# Swapping side chains on a minibinder against a DUF1797 protein

A tyrosine sits on one helix of our target, a DUF1797 family protein from Lactobacillaceae, offering both an aromatic ring to pack against and a hydroxyl to hydrogen-bond with. Around it lie aliphatic and charged side chains, which a 93-residue minibinder met with two helices. All structures and outcomes here were computed by a structural model, and remain plausible but untested predictions.

Target sequence: MSKTESEILPIISRLEAMVKDESKRIQVRNFDLYGLNLARVTFDHETRIFTLKEFRGNQLFEFDNIDLAAIDIYETLRDLKLTF

Starting binder: SEEEREILARLFSLATTLFEYLLRRMARIRSPEELEALVREMARSIRLMEELEELMRERVSPELFREVEGTIRGMIDYLKEKYRVLRERARRQ

Predicted structure:
Amino acid sequence: MSKTESEILPIISRLEAMVKDESKRIQVRNFDLYGLNLARVTFDHETRIFTLKEFRGNQLFEFDNIDLAAIDIYETLRDLKLTF
Amino acid sequence: SEEEREILARLFSLATTLFEYLLRRMARIRSPEELEALVREMARSIRLMEELEELMRERVSPELFREVEGTIRGMIDYLKEKYRVLRERARRQ
């Protein structure tokens, strides 16, 4: 059995926690790798839209599907890992 | 087990969402630039689809994996064939 754990499962679990946390209307999480802040994810409980700000390209994306948001975060992190 | 079923469902949802997204992108190609971008995205996405299949195989019993095995492999094979076609189209433009 491989000891390598997929980053996609931790990423989706983290997004699911944002959706379940109703303590605030707006939930924010930062995704860092190697000490760099690569993306900030905002979830709005009223609209149920994820907003992803990717710092390396200063790009902003909106997703109404948690799976697509997770995939985009995964690919952003994977792109940096391949640079090293 | 219940945990294994939850993991399988989560991974399968990711795979089907990615597959359906790519189908929509393929249907909407309007320009050489869009074709080139889609070809690059498909290569990455096929890699992720294969990683999802491997995770399913690793994390759940062979019996549970068999329930989705044909479908996930079918999706991957379909994407690979379309990737080859689109890549050839991009080479010619």

Each design was made from the best so far, the incumbent, and compared with it. Swaps were always made in the binder.

## L48V

Binder L48, on helix 2, packed against target I71 and Y74. What happened to predicted binding with L48V was that it went up. Valine kept those contacts and added target E75, while binder E51 gained packing on target R78. The shorter side chain may have let the helices settle closer. This design became the incumbent.

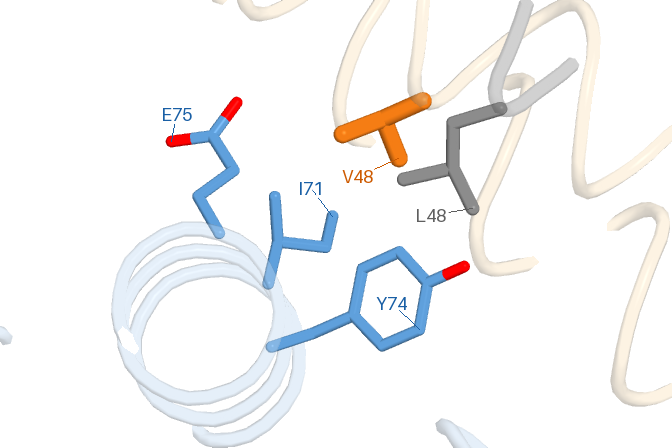
L48V beside target I71, Y74 and E75, with the old side chain gray, the new one orange and target residues blue. Only one of the repeated predictions is pictured each time, with dashes for its possible hydrogen bonds; the text counts only contacts that most of the models share.

## L11V and Y21L

On helix 1, binder L11 rested on target L9, and binder Y21 on target L68. Introduced together, L11V and Y21L were a large setback for predicted binding. The model could not place the binder with confidence. Both swaps shrank hydrophobic side chains, perhaps loosening the packing, but neither could be blamed alone.

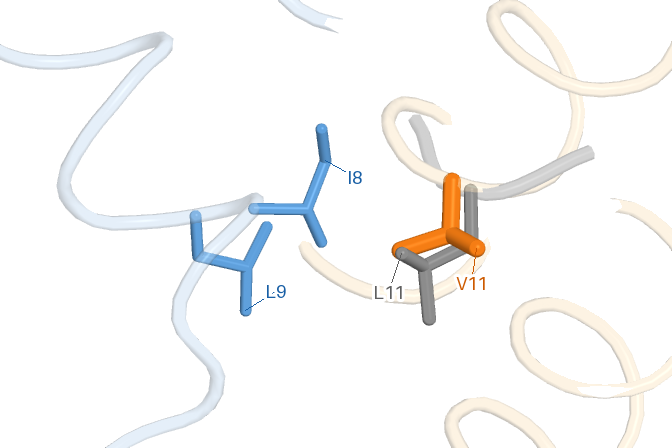
L11V beside target I8 and L9.

## R44H

Binder R44, on helix 2, formed salt bridges with target E75 and D79. So, the R44H variant versus the incumbent: the variant was predicted to bind far more weakly. No reliable pose emerged. Histidine is shorter than arginine and mostly uncharged, so it probably could not sustain those bridges.

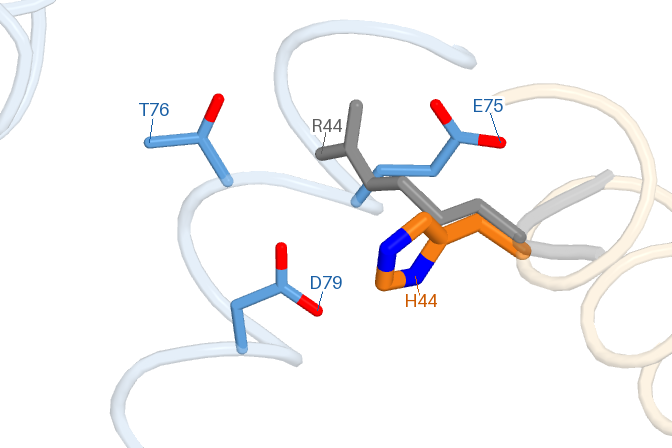
R44H beside target E75, T76 and D79.

## L18F and E51K

Binder L18, on helix 1, packed on target I71. Binder E51, on helix 2, touched target Y74 and R78, hydrogen-bonding to the first and forming a salt bridge with the second. L18F and E51K on the binder: predicted binding far down against the incumbent. The complex's arrangement became uncertain. Lysine may have repelled target R78, or phenylalanine may have crowded the interface.

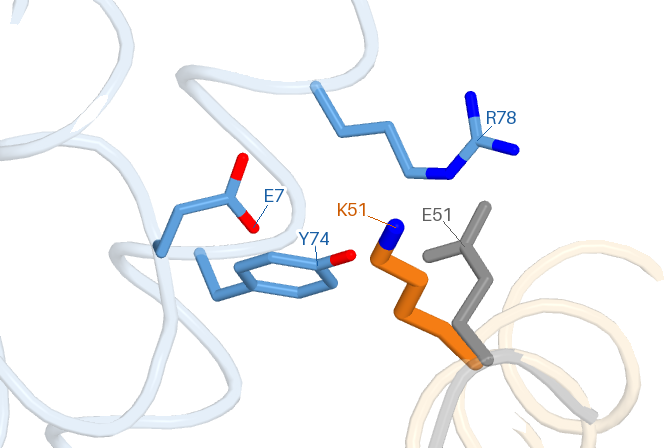
E51K, overlaid on the earlier pose, beside target E7, Y74 and R78.

## R10V and L14Y

On helix 1, binder R10 lay against target I12 and formed salt bridges with target E16 and D67. Binder L14 packed on target D67 and I71. With R10V and L14Y, predicted binding fell sharply. No trustworthy placement remained. Lost charge, added bulk or both could have been responsible.

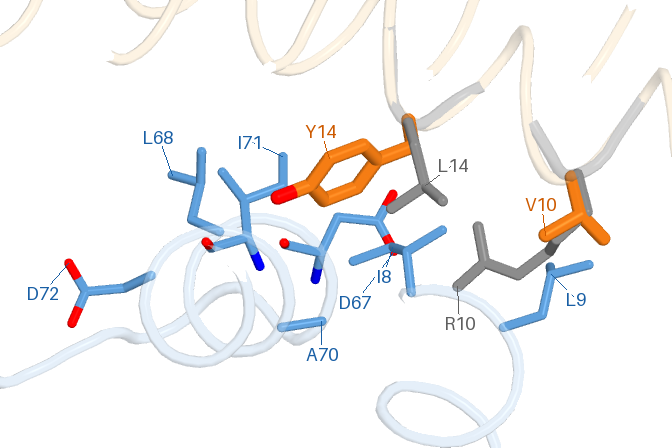
R10V and L14Y, overlaid on the earlier pose, beside target I8, L9, D67, L68, A70, I71 and D72.

## E51D

Binder E51 still held its hydrogen bond to target Y74 and salt bridge to target R78, and packed on both. Introduced into this binder, E51D was an improvement for predicted binding. Aspartate kept both polar links but no longer packed on target R78, and binder L55 reached target L9. The same charge on a shorter arm seemingly fitted better. E51D joined L48V in the incumbent.

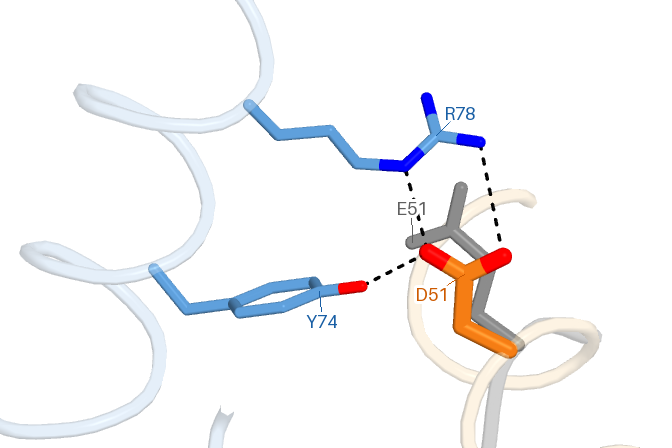
E51D beside target Y74 and R78.

## T17N

Binder T17, on helix 1, hydrogen-bonded to target D67 and packed on it and on target L68. So, T17N versus the incumbent: the two were predicted to bind about equally. Asparagine lost target L68 but preserved the contacts with target D67, which may have mattered more. The incumbent kept threonine.

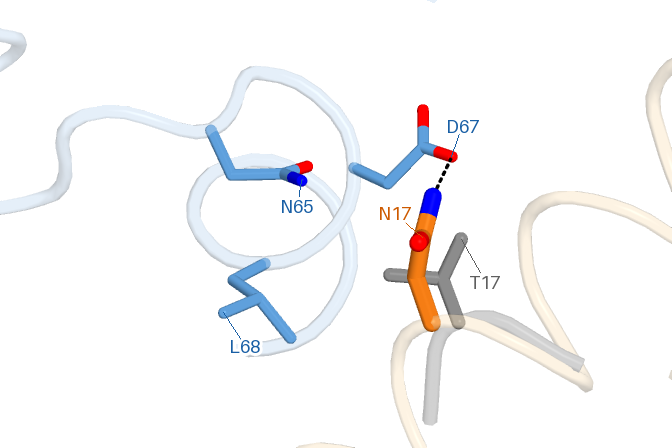
T17N beside target N65, D67 and L68.

## L52E

Binder L52, on helix 2, only grazed target I8. L52E on the binder: predicted binding far below the incumbent's. The model found no convincing pose. So faint a contact hardly explained this, although a charge in greasy surroundings may have disturbed the interface or the binder's own fold.

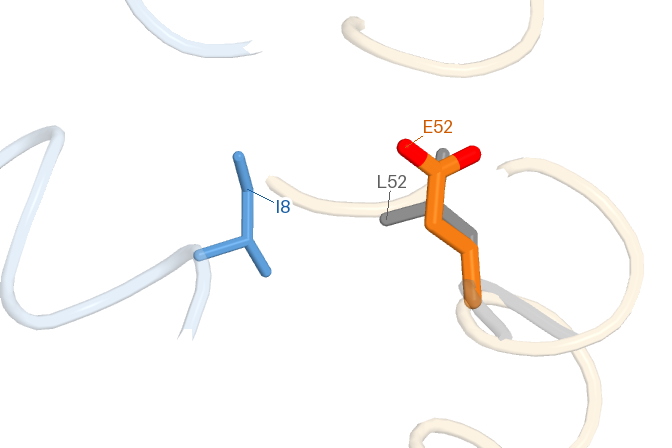
L52E, overlaid on the earlier pose, beside target I8.

## L18W

Binder L18 lay against target I71. What happened to predicted binding with L18W was that it went down. Tryptophan touched target L68 as well as I71. Binder Y21 gained packing on target F63, binder S45 a backbone hydrogen bond with target E75, and binder D51 packing on target R78.

However, binder R10 lost its bridge to target E16, binder T17 its hydrogen bond to target D67, and binder L55 its contact with target L9. The bulky ring apparently bought new contacts at the expense of better ones.

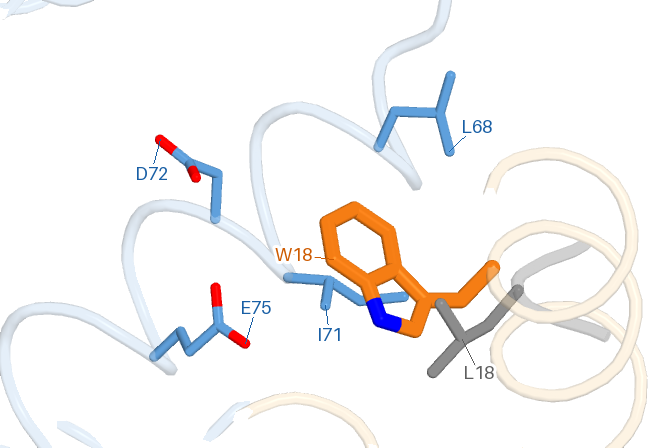
L18W beside target L68, I71, D72 and E75.

## L52V

Binder L52 made only glancing contact with target I8. Introduced into this binder, L52V improved predicted binding. Valine had no persistent target contact, but binder L14 now packed on target I8. A smaller side chain that stayed nonpolar, unlike glutamate, may have made room for its neighbours. L52V was carried forward.

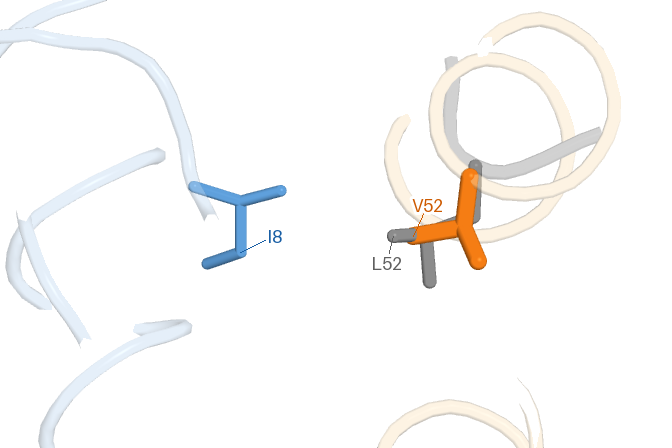
L52V beside target I8.

## D51E

Binder D51 packed on and hydrogen-bonded to target Y74, and formed a salt bridge with target R78. So, D51E versus the incumbent: the variant was predicted to bind much more weakly. Glutamate kept those links and added packing on target R78, but binder R44 lost its packing on target E75 and its bridge to target D79. The extra methylene may have nudged helix 2, again suggesting that length mattered alongside charge.

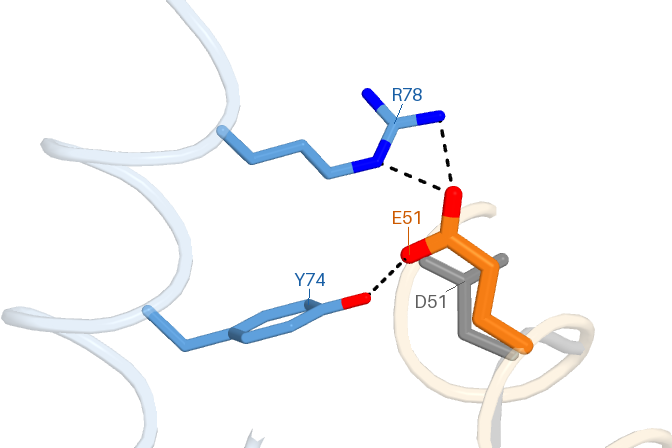
D51E beside target Y74 and R78.

## S45N and V48R

On helix 2, binder S45 brushed target E75, while binder V48 sat against target I71, Y74 and E75. S45N and V48R on the binder: predicted binding steeply down. No dependable pose was found. A long, charged arginine seemed ill suited to valine's snug site, but its effect could not be separated from asparagine's.

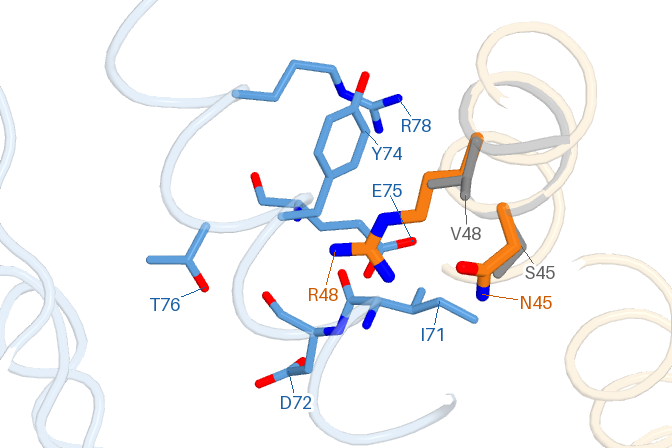
V48R and S45N, overlaid on the earlier pose, beside target I71, D72, Y74, E75, T76 and R78.

## L11Y

Binder L11 packed on target L9. With L11Y, predicted binding dropped a long way. Tyrosine still touched target L9, but the binder shifted. Binder R10 lost its bridge to target E16, binder T17 its hydrogen bond to target D67, and binder L55 its packing on target L9. The ring was probably too large to fit the original arrangement.

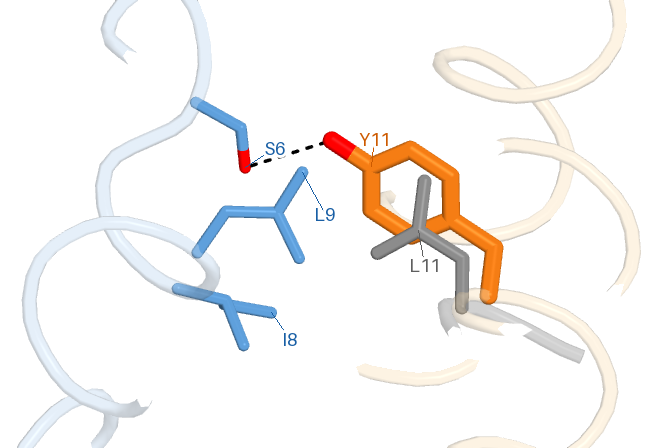
L11Y beside target S6, I8 and L9.

## L18R

Binder L18 still rested on target I71. Introduced into this binder, L18R was a major setback for predicted binding. The binder's placement became uncertain. Arginine brought charge to a hydrophobic contact and, like the phenylalanine and tryptophan tried earlier, was larger than leucine, suggesting limited room here.

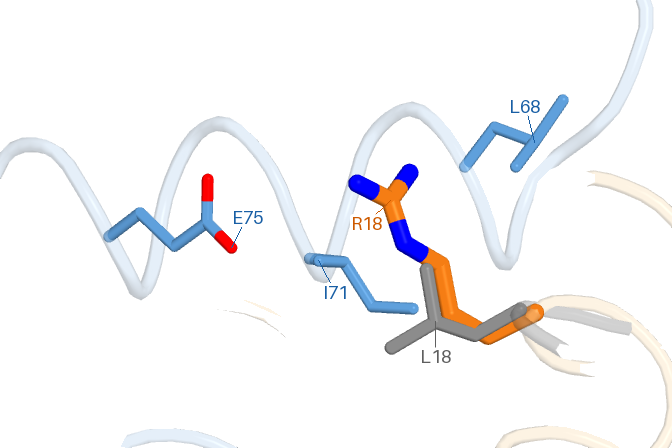
L18R beside target L68, I71 and E75.

## R10Y and R47E

Binder R10 packed on target I12 and bridged to target E16 and D67. Binder R47, on helix 2, lay against target R78 despite their like charges. So, this double swap versus the incumbent: the variant was predicted to bind far less tightly. The model settled on no credible pose. Glutamate might have complemented target R78, but any benefit could have been masked by losing the bridges at binder position 10.

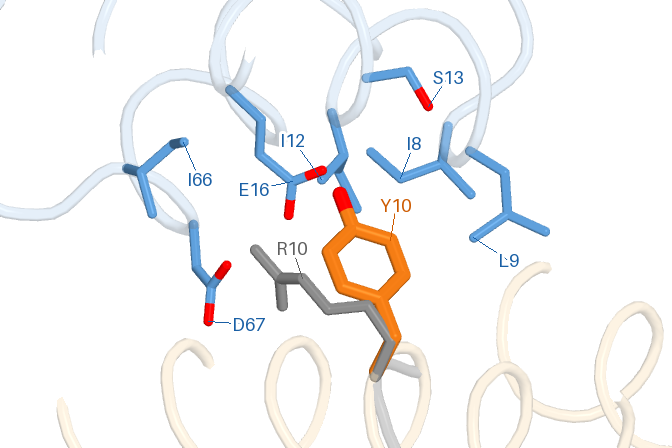
R10Y, overlaid on the earlier pose, beside target I8, L9, I12, S13, E16, I66 and D67.

## R10Q

Binder R10, with the same contacts to target I12, E16 and D67, was now swapped alone. R10Q on the binder: predicted binding far down against the incumbent. Glutamine packed on target L9 and I12 but formed no salt bridges. Binder L14 also lost contact with target D67, and binder V48 with target I71. Positive charge probably anchored this end, consistent with the valine and tyrosine designs.

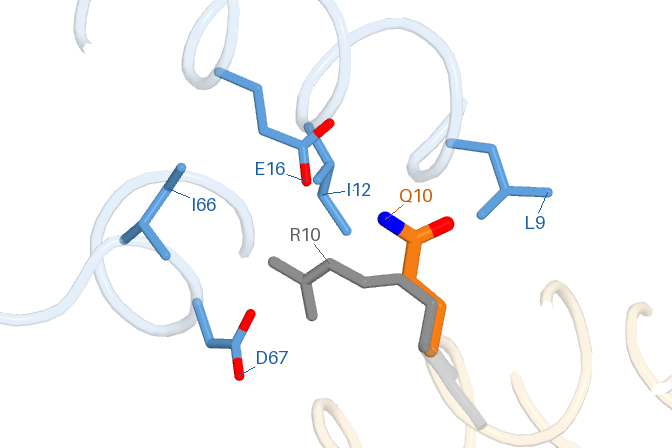
R10Q beside target L9, I12, E16, I66 and D67.

## S13Q and S45H

Binder S13, on helix 1, by now only skimmed target D67, and binder S45, on helix 2, scarcely met target E75. What happened to predicted binding with S13Q and S45H was that it went up. Glutamine remained marginal, while histidine formed side-chain and backbone hydrogen bonds with target E75. Those bonds offered a plausible reason, though neither swap was tested alone. Both were kept.

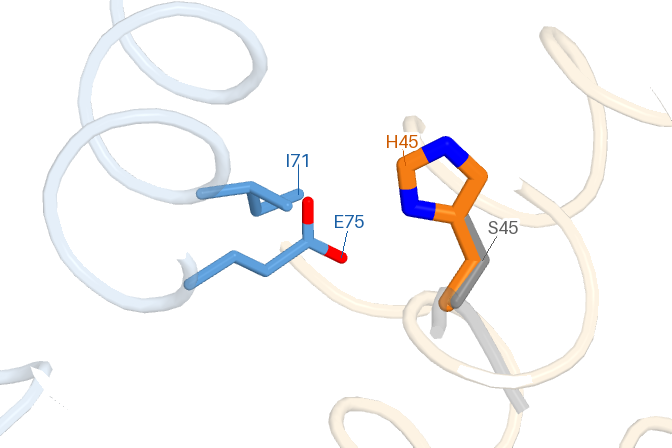
S45H beside target I71 and E75.

## The resulting binder

The best design overall carried S13Q, S45H, L48V, E51D and L52V. It was predicted to bind far better than the starting binder, with a confidently modelled interface.

Final binder: SEEEREILARLFQLATTLFEYLLRRMARIRSPEELEALVREMARHIRVMEDVEELMRERVSPELFREVEGTIRGMIDYLKEKYRVLRERARRQ

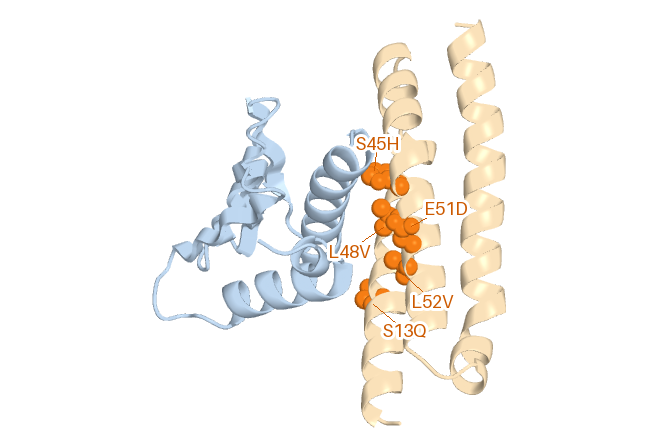
The final complex, with the target pale blue, the binder pale orange and side chains that differ from the start as orange spheres.

## What this target wants

The predictions favored an aliphatic centre: binder leucines 11, 14, 18 and 55 against target I8, L9, I12 and I71, a compact valine at binder 48, and another at binder 52 just off the interface. Binder Y21 covered target L68, though it was never swapped alone.

Around that centre, they favored complementary charges: arginine at binder 10 for target E16 and D67, arginine at binder 44 for target E75, and the short aspartate at binder 51 for target Y74 and R78. Threonine or asparagine served at binder 17, hydrogen-bonding to target D67. Histidine at binder 45 looked useful when accompanied by Q13.

They argued against removing either anchoring arginine, lengthening the acid at binder 51, placing large rings at binder 11 or 18, and putting charge at binder 18 or 52.